# Editing a minibinder against the methyltransferase RsmG

The target is ribosomal RNA small subunit methyltransferase G (RsmG) from Bacteroidota, an enzyme that methylates ribosomal RNA.

Target sequence: MDLIQKYFPKLDETKLEELQKFSKYLLEWNAVVNLISRKDSEQIVERHILHSLSIVKFLEFKKPCRVMDLGTGGGFPGLPLAIFYPDVEFVLVDSIAKKIRVVDDIREKMNLKNVQAVCARAESIDGKFDFVVTRAVAPLIKLNGWVKEKISSKHNHSLKNGIIALKGGDLKGELSSFGHRVEQVPISTYFEEEFFESKSVVYLSY

The binder is a helical protein of 70 residues.

Starting design: SNFDRLTPEEREYVRIFMNQMGLSEEEYAEALALYLLIARASGEDFDDVMFQMDEIIDFIEDYLEERKKR

Predicted complex (target, then binder):
């Protein structure tokens, strides 16, 4: 967890221990369920945990706040964020039941009280969210179509409610139709590791 | 090629995936195209495939590794 402390030096030791425990449980599960790629399993702290925490550098979530993690997979970005923000509600959504069973097992073992794991498609989830976070490899227009009716118009943060997506590569074509509603921030402005040089936080405001 | 057998939407997804993952080699695109053809033949909803990044990466790596073992 030295890499996490490098960028979050004031993060308390309990949260660091929880992130370390999460990575251990996830790697144990990844031996029998494909939650993260085998290539990434030796780099879980950098490629998955720290990558997820780039959202912390972009926007501070404040209570009251309800966040959907769309296509959570092995709990990314949702579980690292839920550990970082214990007062923010997180709903981790995936349509693959075995992934949700893993996430729910980890949630129970860690006694995370601000997490709900749901096996569903996003458009079927009840209620409204302040933000949708996602790492799914899907076009922003598809992401928007799936969640546009799930985002609350009652804003309470320094930015309007919206979608915060972890993306990479050249996004000009994908983002051009959204105009001033979209913002792209290179993750290399937050983290210096080479892995992040092509990675971005993409925010679509509502 | 596998890519030529894809629908226009599937071809666009290959481009998006390759771009986002920083992949440029034609053999990676062909492996991804094969993954999409198999998923389609299995009756899988394409929207669900868009949430299978880690499965896709493992498939590509396994497929290309097997081609090197001749």
């Amino acid at each position: 967890m030295d890499l996490i402390q490098k960028y979050f030096p004031k993060l308390d030791e309990t949260k660091l221990e929880e992130l370390q425990k999460f990575s251990k449980y996830l790697l144990e599960w990844n031996a029998v369920v494909n939650l993260i790629s085998r290539k990434d399993s030796e780099q879980i702290v950098e490629r998955h945990i720290l990558h997820s925490l780039s959202i912390v550098k972009f926007l501070e979530f404040k209570k009251p706040c309800r966040v959907m993690d769309l296509g959570t997979g092995g709990g990314f970005p949702g579980l690292p964020l839920a550990i970082f923000y214990p007062d923010v509600e997180f709903v981790l959504v995936d349509s693959i039941a075995k992934k949700i069973r893993v996430v729910d097992d980890i949630r129970e073992k860690m006694n995370l009280k601000n997490v709900q794991a749901v096996c569903a498609r996003a458009e079927s989830i009840d209620g409204k969210f302040d933000f949708v976070v996602t790492r799914a490899v899907a076009p922003l227009i598809k992401l928007n179509g799936w969640v546009k009716e799930k985002i609350s118009s009652k804003h309470n943060h320094s930015l309007k409610n919206g979608i915060i997506a972890l993306k990479g590569g050249d996004l000009k074509g994908e983002l051009s139709s959204f105009g001033h509603r979209v913002e792209q921030v290179p993750i290399s402005t937050y983290f210096e590791e080479e892995f992040f040089e092509s990675k971005s936080v993409v925010y679509l405001s509502y | 090629s596998n890519f030529d057998r894809l629908t226009p939407e599937e071809r666009e997804y290959v481009r998006i995936f390759m771009n986002q993952m920083g992949l440029s080699e034609e053999e990676y695109a062909e492996a991804l195209a094969l993954y999409l053809l198999i998923a389609r033949a299995s009756g899988e909803d394409f929207d669900d495939v868009m949430f299978q990044m880690d499965e896709i990466i493992d498939f590509i790596e396994d497929y290309l590794e097997e081609r090197k073992k001749r």

The site combines the target's loops around Ser37 and Val137 with nonpolar side chains such as Leu70 and Trp146 and basic ones such as Arg38, Arg121, Lys142 and Lys167. The binder meets it mainly with its first and third helices.

Every structure and binding change here is computed, not measured. Each design is made from the best design so far and compared with it, and only edits in an improved design carry forward.

## Glu for Gln20, Leu for Ile57

Owing to glutamate in place of Gln20 and leucine in place of Ile57, the complex is predicted to strengthen. In the first helix, Glu20 keeps glutamine's contacts with the target's Val137, Lys167 and Gly168 and adds a salt bridge to Lys167, plausibly outweighing repulsion from nearby Glu174. In the third, Leu57 rests on the target's Ser37 as isoleucine does. Both edits carry forward.

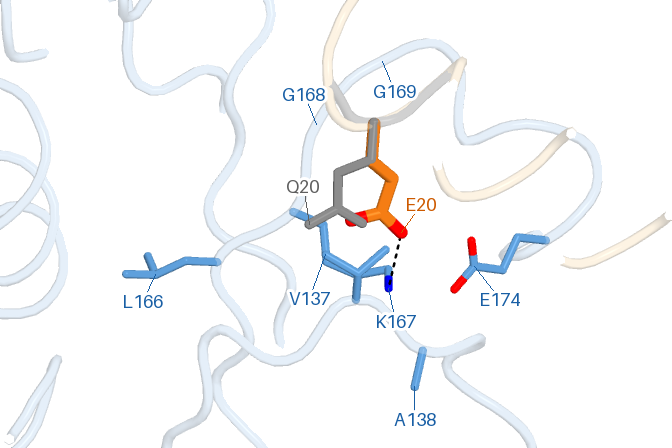
Glutamate in place of Gln20 near Val137, Lys167 and Glu174, with the old side chain gray, the new one orange and target residues blue. Each close-up shows one of several predicted models, with close polar atoms joined by dashes; the description keeps to bonds found in a majority of the models.

## Asn for Asp45, Glu for Asp62

With asparagine in place of Asp45 and glutamate in place of Asp62, the modelled complex forms about as readily. Loop residue 45 loses its salt bridge to the target's Arg121, and third-helix residue 62 loses its bridge to Arg38. The binder's Asp48 and Asp58 pair with those same arginines, which may explain the tolerance.

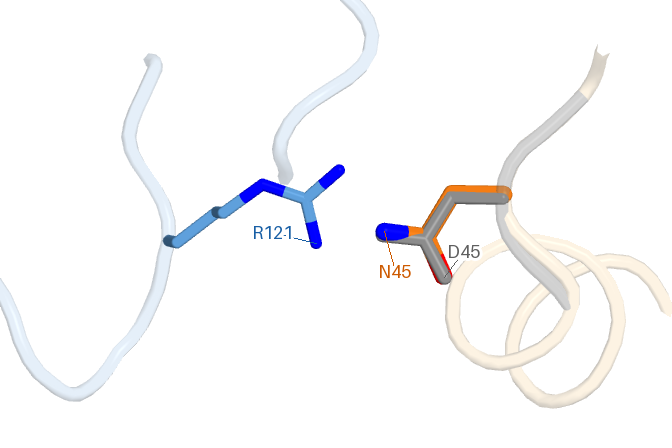
Asparagine in place of Asp45, with the target's Arg121.

## Leu for Tyr13, Tyr for Met50, Phe for Asp58

The binder takes leucine in place of Tyr13, tyrosine in place of Met50 and phenylalanine in place of Asp58, and its predicted affinity falls. Leucine cannot make Tyr13's hydrogen bond to the backbone of the target's Val137. Phe58 still touches the target's Asn34 and Arg38 but gives up aspartate's polar bonds to them. Tyr50 keeps methionine's contacts, so the lost bonds are the likelier cause.

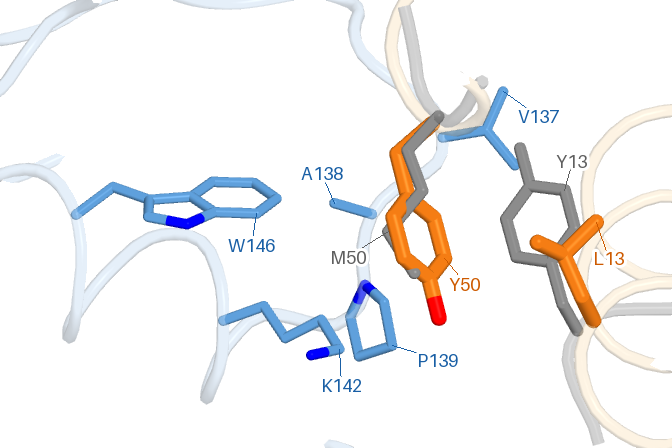
Tyrosine in place of Met50 and leucine in place of Tyr13, with the target's Val137, Pro139 and Trp146.

## Asp for Tyr13, Met for Glu20, Leu for Phe51

Given aspartate in place of Tyr13, methionine in place of Glu20 and leucine in place of Phe51, the binder is expected to hold on far more loosely. No reliable placement emerges, so the new contacts are unknown. The edits remove the tyrosine that bonds to the target's Val137, the charge facing Lys167, and a ring nestled among Leu70, Gly71, Ala136 and Trp146.

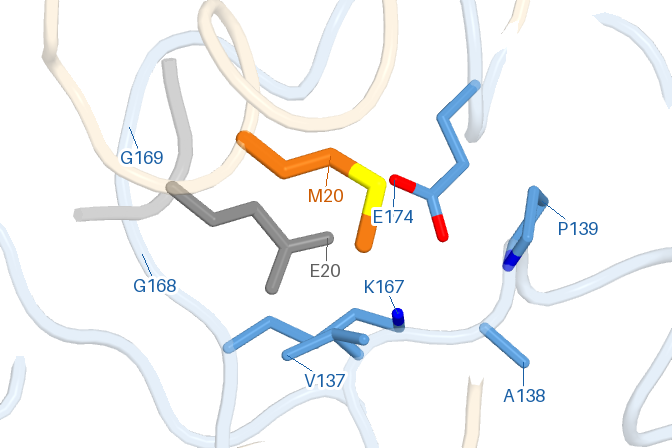
Methionine in place of Glu20, with the target's Val137, Lys167 and Glu174.

## Phe for Tyr13, Phe for Glu20, Ser for Met53

It would seem that phenylalanine in place of both Tyr13 and Glu20, with serine in place of Met53, leaves predicted affinity much lower. Phe13 still touches the target's Val137 but lacks the hydrogen-bonding hydroxyl. Phe20 gains a backbone hydrogen bond to the target's Lys199 but cannot pair with Lys167's charge, and Ser53 only grazes Val137. Greasy contact seems a poor substitute for the polar bonds.

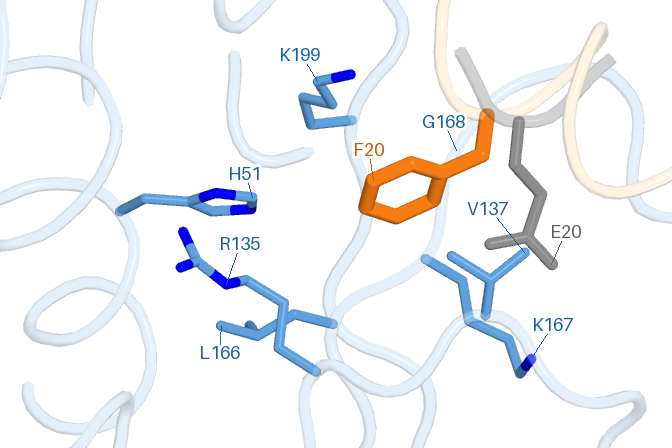
Phenylalanine in place of Glu20, with the target's Val137, Lys167 and Lys199.

## Lys for Ile16, Leu for Met21

Relative to the best design so far, lysine in place of Ile16 and leucine in place of Met21 seem to leave modelled complex formation unaffected. Ile16 touches the target's Pro139, while lysine also reaches Val137 and Ala138 and forms a salt bridge with Glu174. Its closeness to the target's positive Lys167 may cancel that gain. Residue 21 stays peripheral.

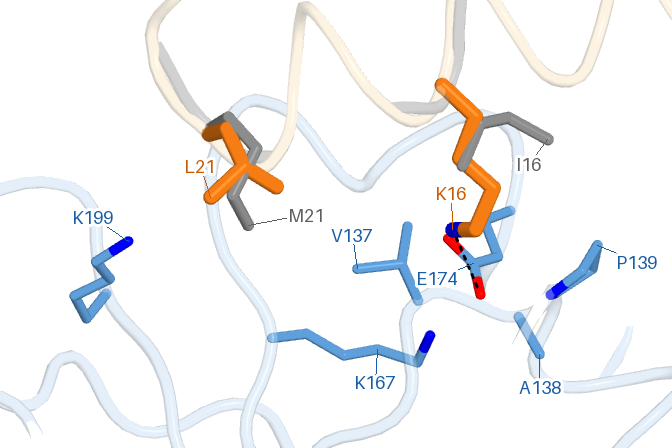
Lysine in place of Ile16 and leucine in place of Met21, with the target's Pro139, Lys167 and Glu174.

## Tyr for Phe17, Arg for Glu20

Owing to tyrosine in place of Phe17 and arginine in place of Glu20, the predicted complex weakens sharply. Either ring at 17 lies against the target's Val137, but Arg20 replaces a salt bridge with a positive side chain beside Lys167. The binder's Met50 also loses its backbone hydrogen bond to Val137, suggesting a shifted fit.

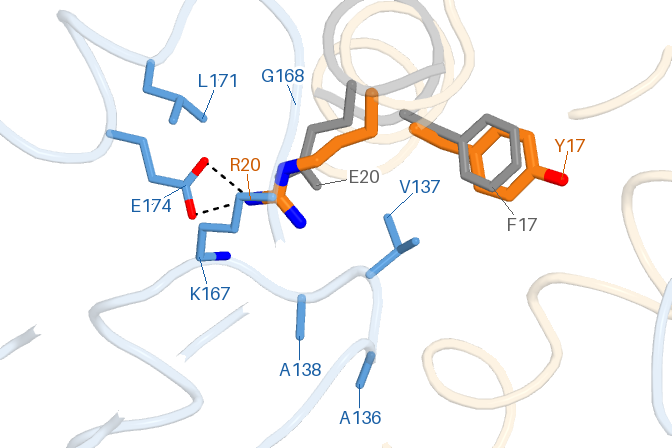
Arginine in place of Glu20 and tyrosine in place of Phe17, with the target's Val137 and Lys167.

## Ser for Phe17, Asp for Phe51

With serine in place of Phe17 and aspartate in place of Phe51, the modelled complex forms far less readily. The binder's position is too uncertain to read contacts. Serine probably cannot cover the target's Val137 as a ring does, and burying a charge beside Leu70 and Trp146 should be costly.

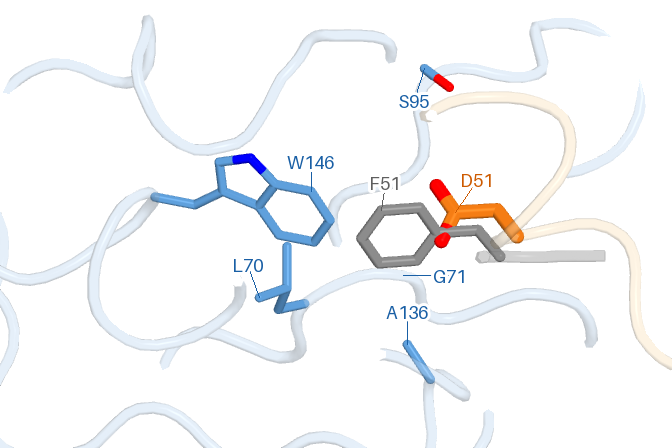
Aspartate in place of Phe51, with the target's Leu70, Ala136 and Trp146.

## Ile for Phe17, Trp for Phe51

The binder takes isoleucine in place of Phe17 and tryptophan in place of Phe51, and its predicted affinity falls steeply. Ile17 hardly reaches the target's Val137. Trp51 keeps phenylalanine's partners, but the binder's Met50 loses its backbone bond to Val137 and its contact with Trp146. Hydrophobicity alone seems insufficient, and shape probably matters at one or both positions.

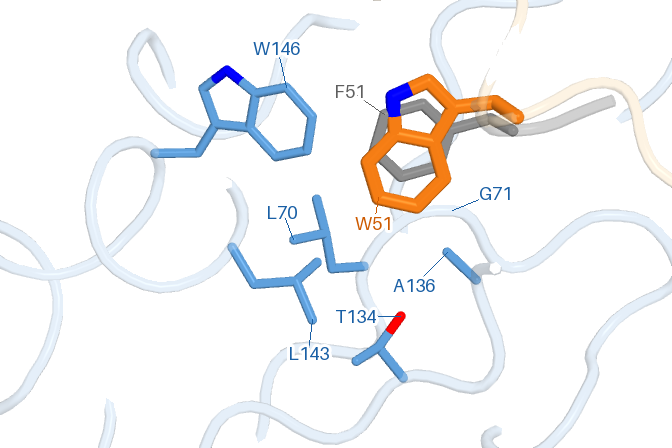
Tryptophan in place of Phe51, with the target's Leu70, Ala136 and Trp146.

## His for Tyr13, Tyr for Phe17, Leu for Met21

Given histidine in place of Tyr13, tyrosine in place of Phe17 and leucine in place of Met21, the binder is expected to grip far more loosely. The shorter His13 loses the hydrogen bond to the target's Val137 and only brushes Pro139 and Lys142. Tyr17 stays on Val137 and Leu21 has no lasting contact. Histidine is a natural suspect, though Tyr17's added hydroxyl may also cost something.

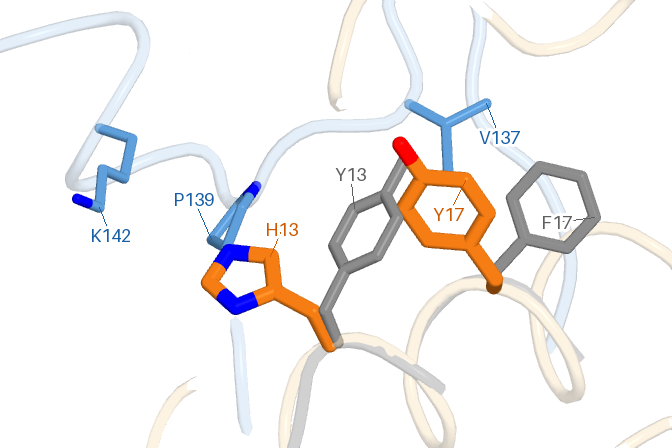
Histidine in place of Tyr13 and tyrosine in place of Phe17, with the target's Val137, Pro139 and Lys142.

## Asn for Asp48, Glu for Asp54, Asp for Glu55

It would seem that asparagine in place of Asp48, glutamate in place of Asp54 and aspartate in place of Glu55 leave predicted affinity about where it is. These third-helix edits largely preserve polar pairings. Asn48 trades a salt bridge for a hydrogen bond with the target's Arg121, Glu54 keeps the bond to Ser37's backbone and adds a bridge to Arg135, and Asp55 still pairs with Lys99.

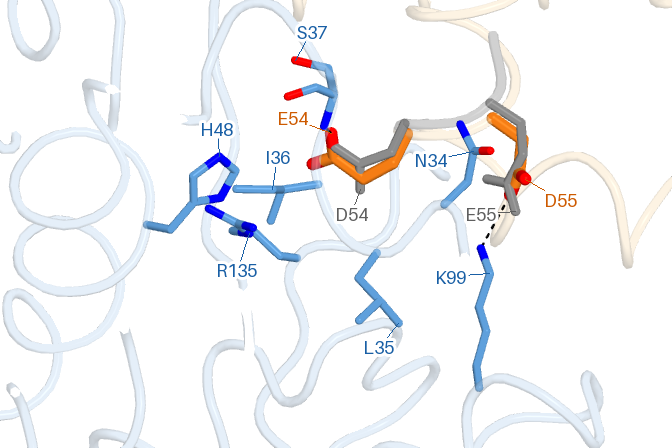
Glutamate in place of Asp54 and aspartate in place of Glu55, with the target's Ser37, Lys99 and Arg135.

## Leu for Tyr13, Phe for Asp45

Relative to the best design so far, leucine in place of Tyr13 and phenylalanine in place of Asp45 seem to strongly disfavor modelled complex formation. The hydrogen bond to the target's Val137 goes, as does residue 45's salt bridge to Arg121. The Asn45 design tolerates losing that bridge, so Leu13 or the bulky ring in the loop is more likely responsible.

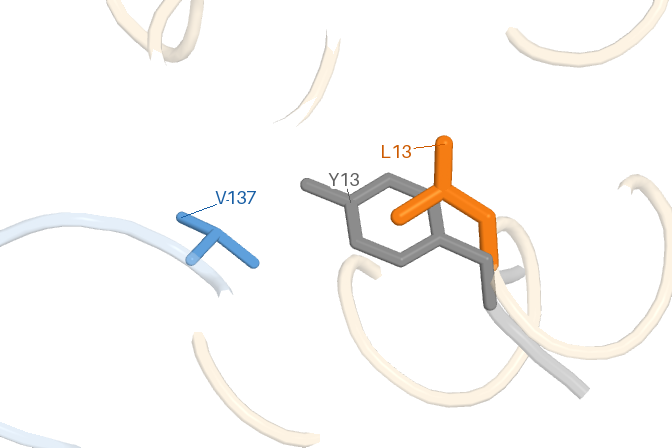
Leucine in place of Tyr13, with the target's Val137.

## Phe for Asp47, Val for Leu57

Owing to phenylalanine in place of Asp47 and valine in place of Leu57, the complex is predicted to weaken greatly. Asp47 forms a salt bridge with the target's Lys142 and leans on Trp146, whereas phenylalanine only skims them. The shorter Val57 loses Ser37. The binder's Met50 also comes away from the target's Val137 to Pro139, so the disturbance appears to spread.

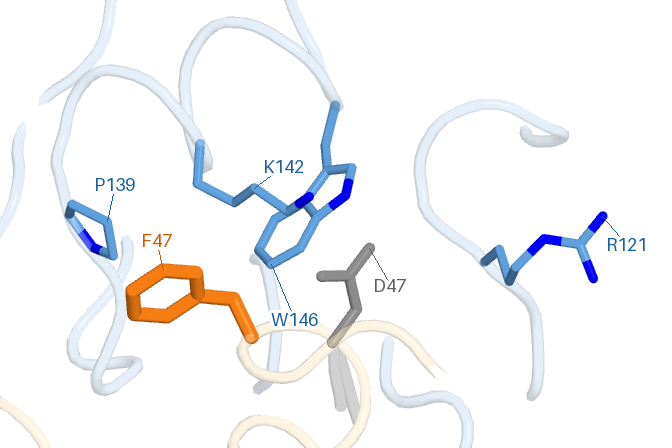
Phenylalanine in place of Asp47, with the target's Lys142 and Trp146.

## Gly for Phe17, Ala for Glu20, Ser for Glu61

With glycine in place of Phe17, alanine in place of Glu20 and serine in place of Glu61, the modelled complex forms much less readily. There is no dependable arrangement to inspect. The edits strip away a ring on the target's Val137 and the charges paired with Lys167 and Lys39, and glycine may also destabilize the first helix.

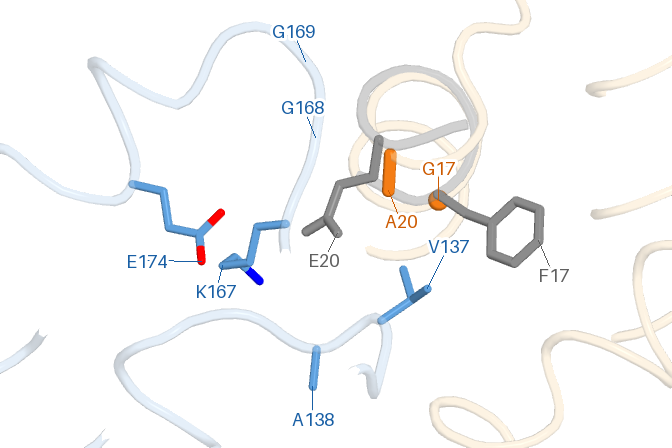
Alanine in place of Glu20 and glycine in place of Phe17, laid onto the earlier design's pose near the target's Val137 and Lys167.

## Phe for Ile16, Gln for Tyr28, Ala for Met53

The binder takes phenylalanine in place of Ile16, glutamine in place of Tyr28 and alanine in place of Met53, and its predicted affinity rises. Phe16 extends isoleucine's contact with the target's Pro139 across Val137, Ala138 and Glu174. Residue 28, in the second helix, has no lasting target contact in either form, and Ala53 gives up most of methionine's contact with Val137.

Broad coverage without lysine's charge makes Phe16 a plausible source of the gain, though it is never tested alone. All three edits carry forward.

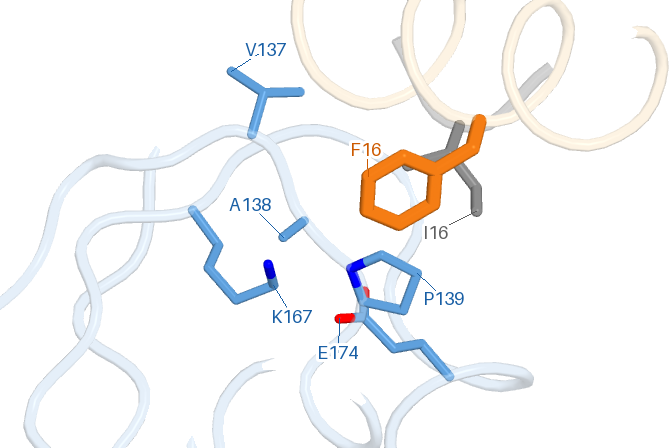
Phenylalanine in place of Ile16, with the target's Val137, Ala138, Pro139 and Glu174.

## Thr for Asn19, Leu for Glu20, Val for Ala53

Given threonine in place of Asn19, leucine in place of Glu20 and valine in place of Ala53, the binder is expected to hold on much more loosely. Thr19 loses asparagine's hydrogen bond to the backbone of the target's Asp170, and Leu20 loses Lys167. Val53 restores contact with the target's Val137, apparently without compensating.

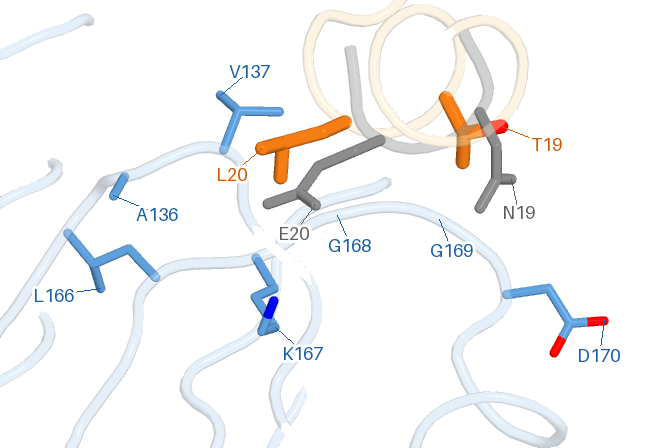
Leucine in place of Glu20 and threonine in place of Asn19, with the target's Val137, Lys167 and Asp170.

## Arg for Asn19, Lys for Asp54

It would seem that arginine in place of Asn19 and lysine in place of Asp54 leave predicted affinity far lower. Arg19 touches the target's Asp170 without the backbone hydrogen bond. Lys54 removes a like-charge pairing with the target's Asp40 and switches its backbone partner from Ser37 to Asn34. The binder's Glu20 also loses contact with Val137 and Lys167, hinting at a shifted first helix.

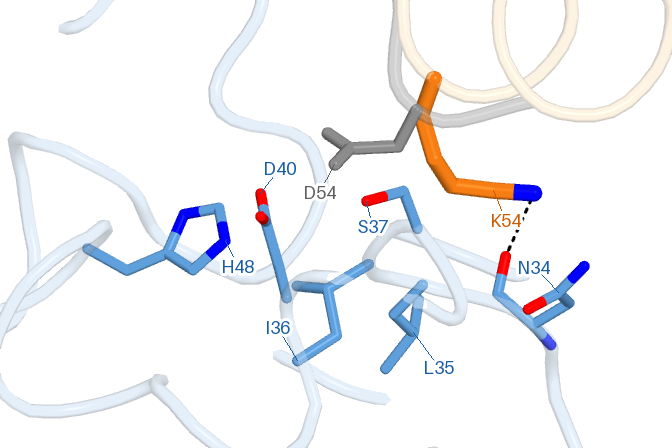
Lysine in place of Asp54, with the target's Asn34, Ser37 and Asp40.

## The best design overall

The best design adds Phe16, Glu20, Gln28, Ala53 and Leu57 to the start. It is predicted to bind far better, with a confidently modelled interface.

Final design: SNFDRLTPEEREYVRFFMNEMGLSEEEQAEALALYLLIARASGEDFDDVMFQADEILDFIEDYLEERKKR

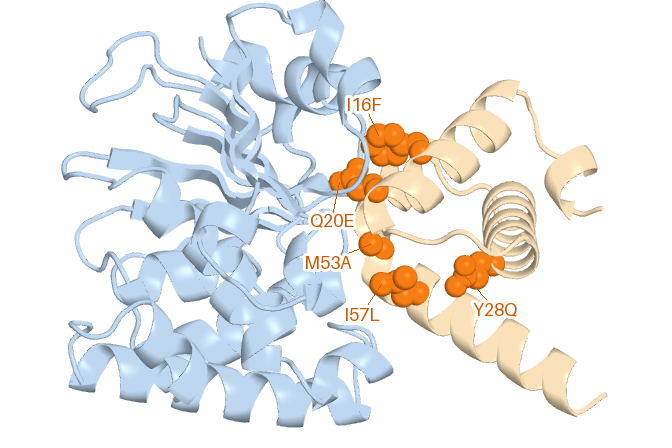
The whole final complex, with the target pale blue, the binder pale orange and side chains that differ from the start as orange spheres.

## What this target wants

Because edits come in groups, these preferences are inferences. The predictions favor a first helix that surrounds the target's Val137, with Tyr13 hydrogen bonding to its backbone and phenylalanines at 16 and 17 covering it. Beside them, they favor Asn19 for the backbone of the target's Asp170 and an acid at 20 for Lys167.

In the third helix, they favor Met50 along the target's Val137 to Pro139, Phe51 between Leu70 and Trp146, and acids at 47, 54 and 58 facing Lys142, Ser37's backbone and Arg38. Conservative polar swaps at 45, 48, 54, 55 and 62 appear tolerated, and position 53 can be small.

The predictions argue against replacing Tyr13, Phe17 or Phe51, even with similar side chains. They also disfavor designs that trade Asn19 for threonine or arginine, or the interface acids for greasy or positive residues.